Nanobody substitutions against a YcfA family protein

The target is a YcfA family protein from the Parcubacteria group: MSILPILSARAIIQRLVRAGFRFLYAKGSHYFFQHPLTKRTTAVPMHGGKDIGRNLLTKILKQAGLSIKDFLKL

The starting nanobody, numbered sequentially along its chain, is: EVQLVESGGGLVRAGGSLRLSCAASLRSSSLVVKSWGWFRQDPGKEREFVAAIVVGNGITSYPDSVKGRFTISKDNARNAVYLQMNNLKPEDTAVYYCAVVVVDLRRLEADLYWGQGTQVTVSS

Structure prediction before any mutation:
Amino acid sequence: MSILPILSARAIIQRLVRAGFRFLYAKGSHYFFQHPLTKRTTAVPMHGGKDIGRNLLTKILKQAGLSIKDFLKL
Amino acid sequence: EVQLVESGGGLVRAGGSLRLSCAASLRSSSLVVKSWGWFRQDPGKEREFVAAIVVGNGITSYPDSVKGRFTISKDNARNAVYLQMNNLKPEDTAVYYCAVVVVDLRRLEADLYWGQGTQVTVSS
């Protein structure tokens, strides 16, 4: 079973872009990204460089339609 | 930086089949194809989603209107995508567009590119 790492918000965003997501807009500390073909949307909180916990990362990936396996390769 | 060439459209009788092709030319080694899509459009209407495929894992998506009749596939070596259209109906008549999501790994940007379209006409 793959172990999901602890990553910064910026590291998660970089992987989302490598998967084809584009920045859509920000609301408060949340940055929204959308895939231009599928229109799937996910939000990444940007709280002063704070790392993103595993539970929140799982929710981000589910909304993006990305498996953990595919995300770890990005 | 990205050029798309579509082919394979034409006139076919209802119940027939067509295979659409689309090839991408990438002008920089930093550009990587991440997803392909097919869309279709009647004059005066919005483009309708038809099919998508993710390059990395091959996962496909279709709306109910074409599921089971249309199949999207890719050829990574040729940077090409295909749409096999079976059991065609007159309501499938439209201009079909290929679309590609390309990521520039140096700039870390994703962009969507469209082909010029190919006409598919299904006669009764």

All structures and effects on binding described here are computed predictions, not measurements.

Q: The starting nanobody is the first template, the design each mutant is made from and compared with. What does V101I+A110S, in its CDR3 loop, do?

A: Predicted binding is much weaker. In the template, Val101 rests against target Gly20, Pro36 and Leu37, and Ala110 against target Gly20. The mutant cannot be placed reliably, so its contacts are unknown. Both substitutions add bulk where room may be scarce.

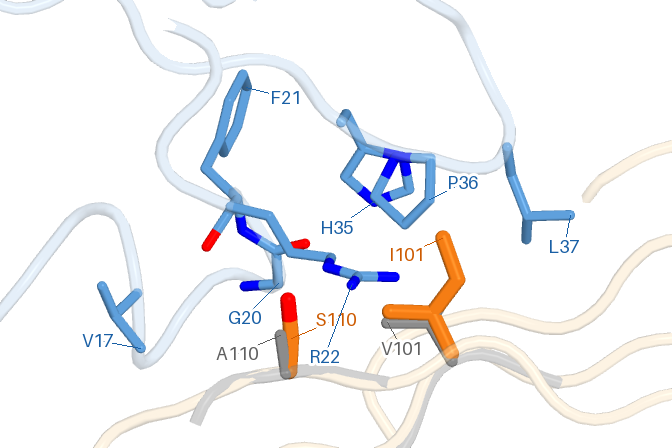
V101I+A110S overlaid on the template pose near target Gly20, Pro36 and Leu37, with old side chains gray, new ones orange and target residues blue. Dashes in these pictures mark polar contacts in a single prediction; the description keeps to bonds found in a majority of the models.

Q: How does V103W, also in CDR3, fare?

A: It ranks far worse. The binder's Val103 lies against target Arg18, and with tryptophan there the model finds no dependable pose. The large indole ring probably cannot fit where valine does.

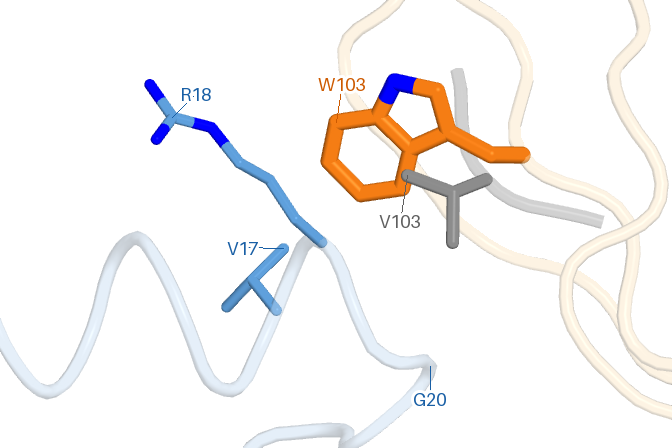
V103W beside target Val17, Arg18 and Gly20.

Q: What is the effect of the CDR3 pair V101L+L112F?

A: It is predicted to be very damaging. Binder Val101 and Leu112 share the hydrophobic patch formed by target Pro36 and Leu37. Both replacements are hydrophobic too, yet no convincing complex emerges, which suggests that shape matters.

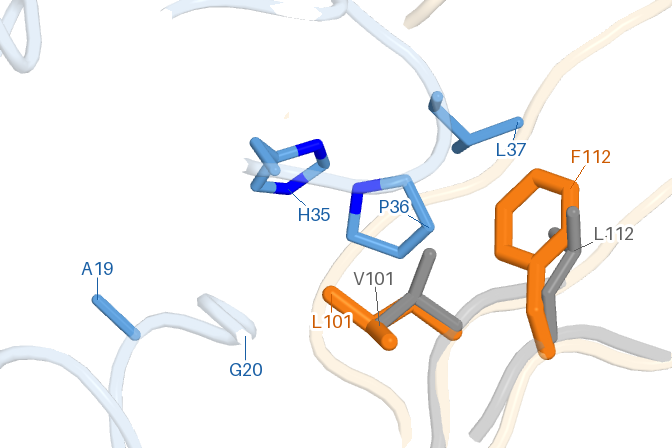
V101L+L112F overlaid on the template pose near target Pro36 and Leu37.

Q: What about V101L alone?

A: Again, predicted binding is far weaker, with no reliable pose. This substitution is therefore damaging by itself. Leucine reaches farther than valine and may crowd target Gly20, Pro36 and Leu37.

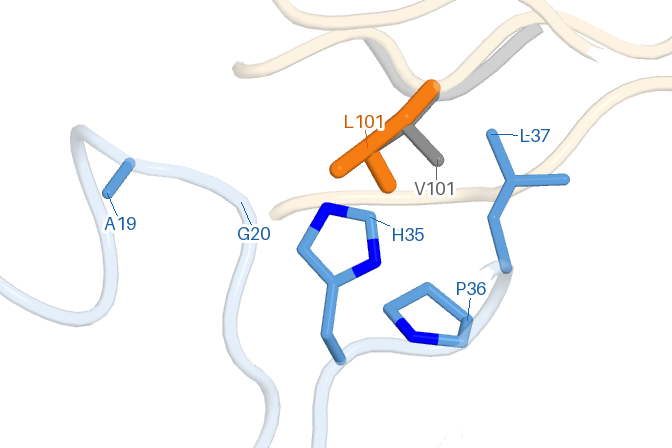
V101L overlaid on the template pose near target Gly20, Pro36 and Leu37.

Q: How does G37A+V103T, spanning CDR1 and CDR3, compare?

A: By the model, it is much less likely to bind. Binder Gly37 only grazes target Leu37, while Val103 meets target Arg18. An added methyl at 37 or a polar hydroxyl at 103 could be responsible, but there is no trustworthy pose to show which.

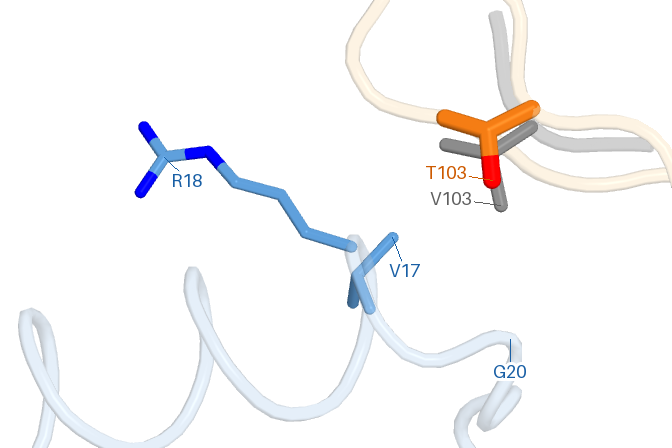
V103T overlaid on the template pose near target Val17, Arg18 and Gly20.

Q: What happens with L108I+D111E in CDR3?

A: The mutant ranks far worse, and its placement is uncertain. In the template, Leu108 covers Gln14 and Val17 on a target helix, and Asp111 brushes target Arg22. Hydrophobicity and charge are preserved, so altered branching or length is the likelier cause.

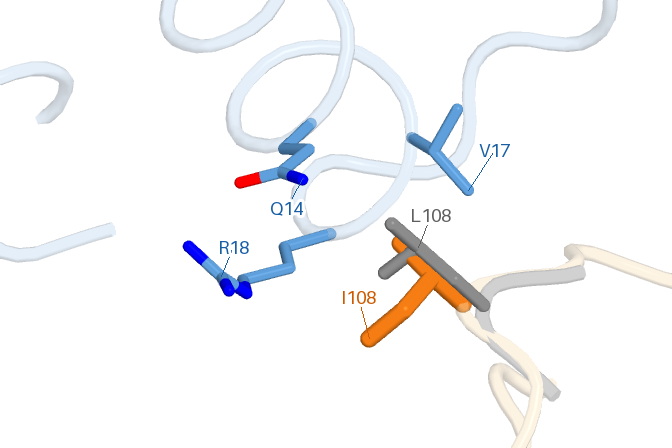
L108I overlaid on the template pose near target Gln14, Val17 and Arg18.

Q: What does A110P+L112R do in the same loop?

A: Predicted binding becomes much weaker, and no firm pose remains. Proline may distort the loop where Ala110 meets target Gly20, while arginine brings a charge to where Leu112 meets the target's nonpolar Pro36 and Leu37.

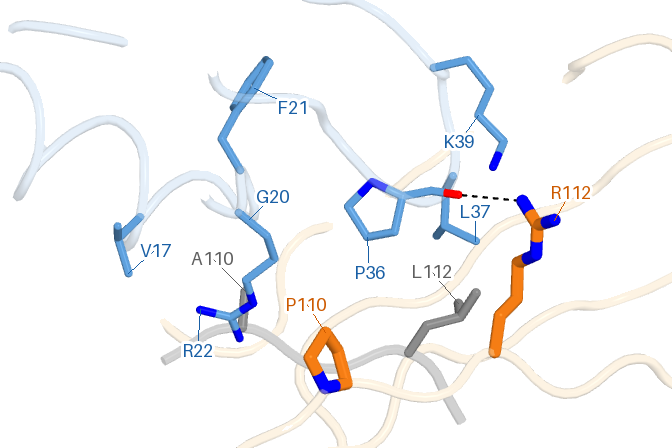
A110P+L112R with target Gly20, Pro36 and Leu37.

Q: Where does V101M+L112N, another CDR3 pair, rank?

A: It ranks far worse and cannot be positioned with confidence. Methionine is longer than valine and asparagine more polar than leucine, so either might spoil the fit over target Pro36 and Leu37.

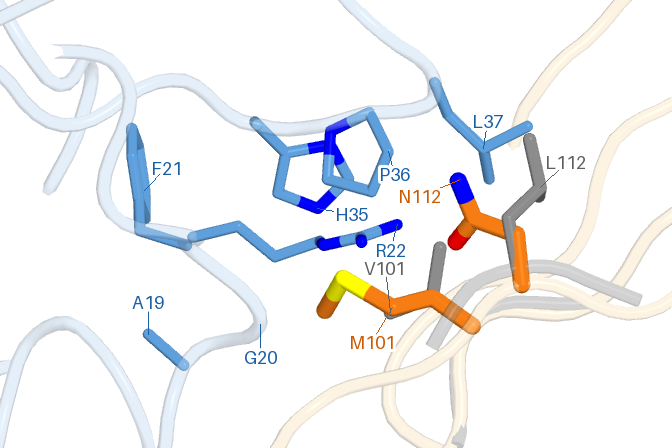
V101M+L112N overlaid on the template pose near target Gly20, Pro36 and Leu37.

Q: V101E+A110R puts two charges into CDR3. What follows?

A: The model makes binding much less likely and settles on no clear pose. The template's Val101 and Ala110 both sit against target Gly20, and burying larger, charged groups there is probably costly.

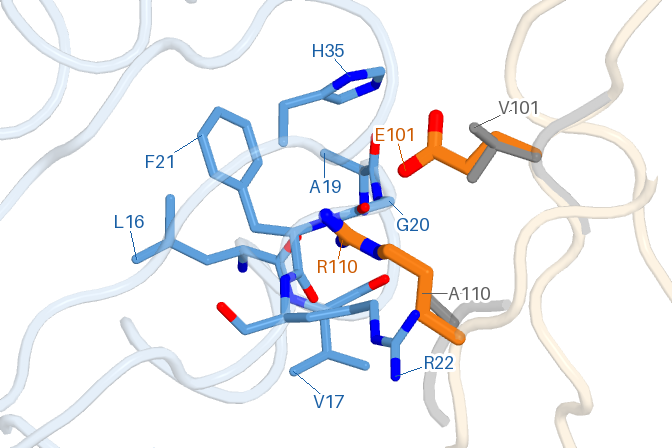
V101E+A110R overlaid on the template pose near target Gly20, Arg22 and His35.

Q: K34N+E109I removes a charge from both CDR1 and CDR3. What follows?

A: Predicted binding is stronger, and this mutant becomes the template. Binder Lys34 hydrogen-bonds to the backbone of target Arg18. Asn34 instead bonds to the target's Ala19 backbone and to His35, and lies against its Gly20. Binder Val101 also gains contact with target His35. Binder position 109 only skims target Val17 before and after, so the short amide at 34, able to donate and accept hydrogen bonds, may explain the gain, though it is not tested alone.

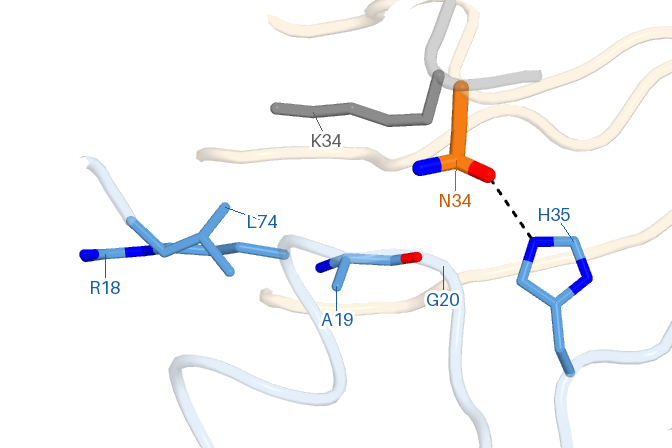
K34N with target Arg18, Ala19, Gly20 and His35.

Q: How does S35P+A110G, in CDR1 and CDR3, affect the new template?

A: It is predicted to be highly damaging, leaving no credible pose. The template's Ser35 hydrogen-bonds to target His35, and proline has neither a hydroxyl nor a backbone NH to offer. Glycine at 110 also removes the methyl beside target Gly20. Either loss could matter.

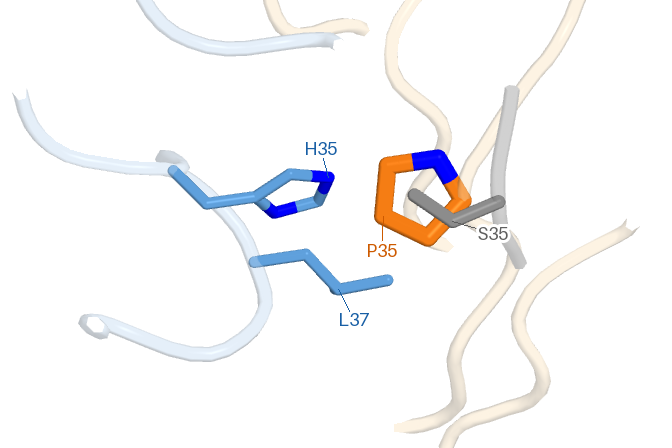
S35P overlaid on the template pose near target His35 and Leu37.

Q: What does V54L in CDR2 do?

A: It ranks better and is carried forward into the template. Neither valine nor leucine holds a steady contact with the target here, so the contacts do not explain the gain.

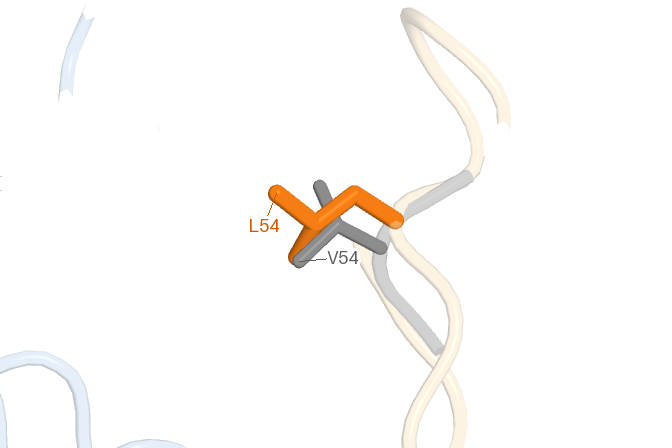
V54L, with no target residue close enough to draw.

Q: How does S35G+L112M, in CDR1 and CDR3, fare?

A: The pair is predicted to be advantageous and joins the template. Binder Gly35 gives up serine's hydrogen bond to target His35 and lightly touches target Leu37, while Met112 keeps leucine's contacts with target Pro36 and Leu37. In CDR2, Ala52 now meets target Leu37 and Leu54 meets target Thr38, while Asn57 loses its hydrogen bond to target Asp70. Closer packing may outweigh the lost bonds, but neither substitution can be credited alone.

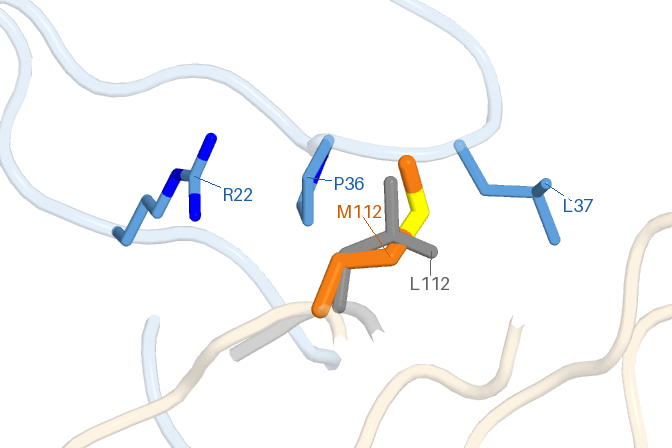
L112M with target Arg22, Pro36 and Leu37.

Q: What is the result of W36L+G37S in CDR1?

A: Predicted binding is much weaker. Binder position 36 stays in marginal contact with target Leu37, and Ser37 sits against that residue more fully than glycine does. These contacts do not account for the drop. Losing the bulky tryptophan may disturb the nanobody's own structure.

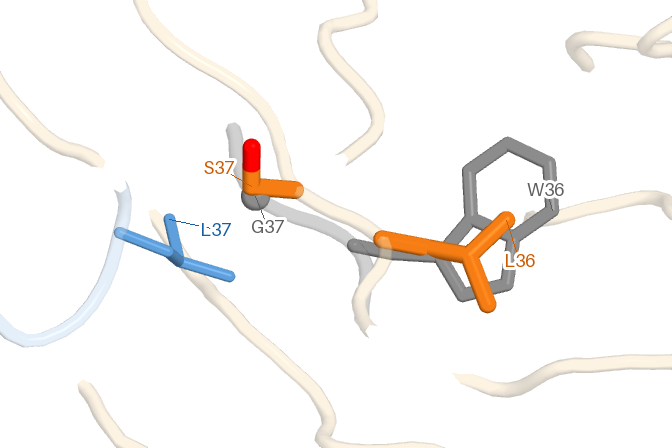
W36L+G37S beside target Leu37.

Q: How does D111E+M112Y in CDR3 compare?

A: It ranks far worse, without a dependable pose. In this template, Asp111 forms a salt bridge with target Arg22, and Met112 covers target Pro36 and Leu37. The longer glutamate may misalign the bridge, or the rigid tyrosine ring may not fit the patch.

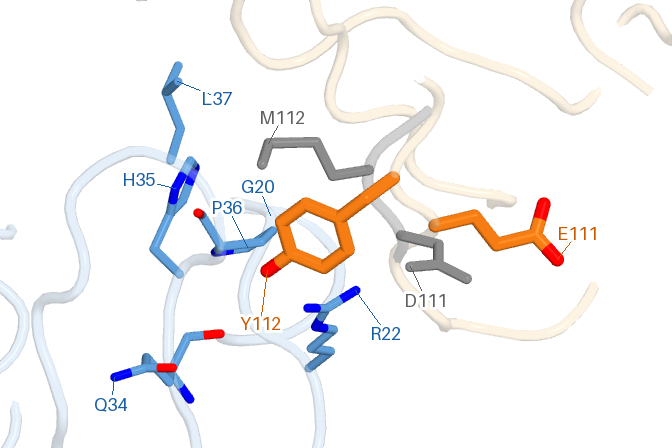
D111E+M112Y overlaid on the template pose near target Arg22, Pro36 and Leu37.

Q: What does D104N in CDR3 do?

A: It is predicted to be tolerated, ranking about the same, and the template keeps Asp104. Neither side chain steadily contacts the target, which may be why the charge matters little.

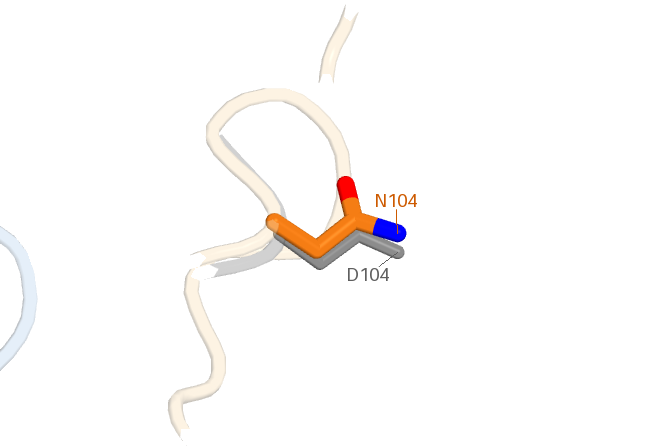
D104N, with no target residue near enough to show.

Q: What happens with L54Y+L108S, in CDR2 and CDR3?

A: By the model, the mutant is far less likely to bind. Binder Tyr54 reaches target His35 and Leu37 as well as Thr38, but Ser108 only grazes target Val17, where leucine covers both Gln14 and Val17. The lost helix contact may outweigh the wider reach at 54, although tyrosine could itself be unfavorable.

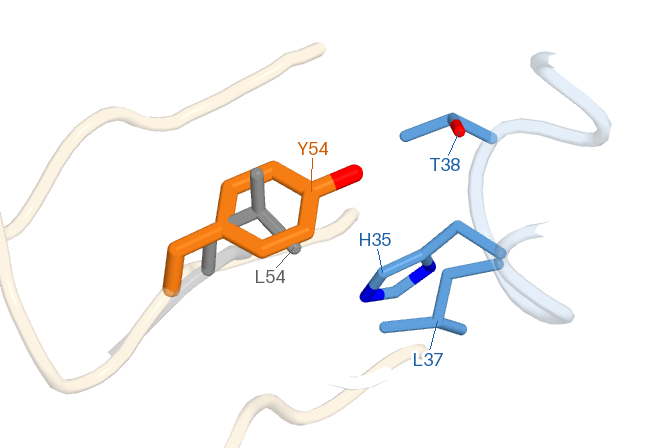
L54Y with target His35, Leu37 and Thr38.

Q: How does G37A+L108A, in CDR1 and CDR3, fare?

A: Predicted binding is far weaker. Binder Ala37, like glycine, hardly reaches target Leu37, and Ala108 retains only a faint contact with target Val17. Binder Phe39 and Ala52 also lose target Leu37, and Val101 loses target His35. The interface seems to loosen broadly, and either substitution could contribute.

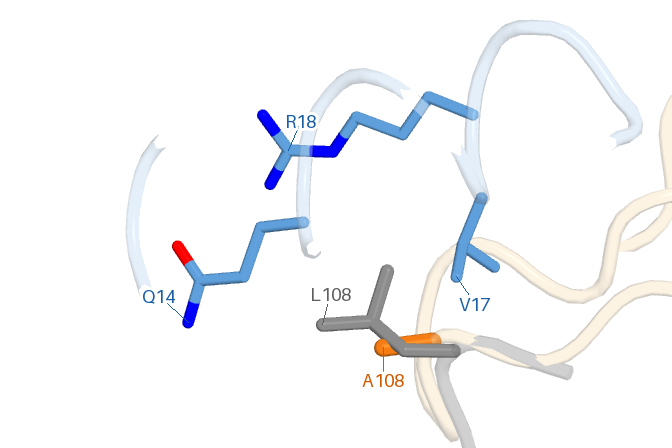
L108A with target Gln14, Val17 and Arg18.

The best design, K34N+S35G+V54L+E109I+L112M, ranks far better than the start and has a confidently predicted interface: EVQLVESGGGLVRAGGSLRLSCAASLRSSSLVVNGWGWFRQDPGKEREFVAAILVGNGITSYPDSVKGRFTISKDNARNAVYLQMNNLKPEDTAVYYCAVVVVDLRRLIADMYWGQGTQVTVSS

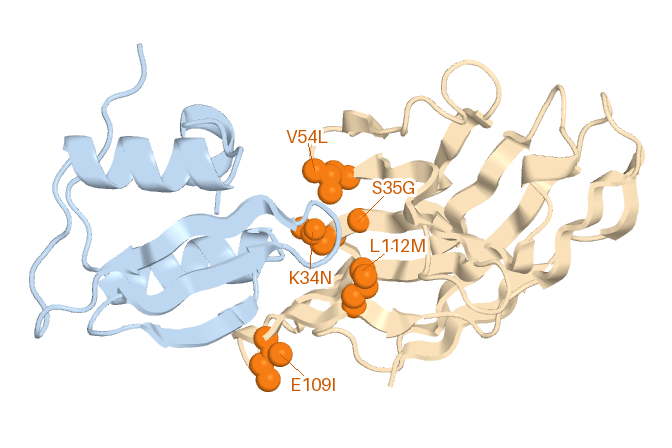
The whole final complex, with the target pale blue, the binder pale orange and side chains that differ from the start as orange spheres.

The predictions favor a close, mostly nonpolar fit around the target loop that follows His35. Binder Val101 and a flexible Met112 cover target Pro36 and Leu37, with framework Phe39 and CDR2 Ala52 also on Leu37, and Leu54 on target Thr38. Along the target helix, the model favors binder Leu108 against Gln14 and Val17, and binder Val103 and Leu105 against Arg18, while the small Ala110 fits against target Gly20. Short polar side chains complete the interface: binder Asn34 hydrogen-bonds to the target's Ala19 backbone and His35, and binder Asp111 pairs with target Arg22.

The clearest thing to avoid is added bulk at binder positions 101 and 103, where V101L and V103W are each predicted to be very damaging alone. On the less direct evidence of paired substitutions, the predictions also disfavor shortening or rebranching Leu108, replacing Gly37 or Ala110, proline at 35, and aromatic, polar or charged side chains at 112.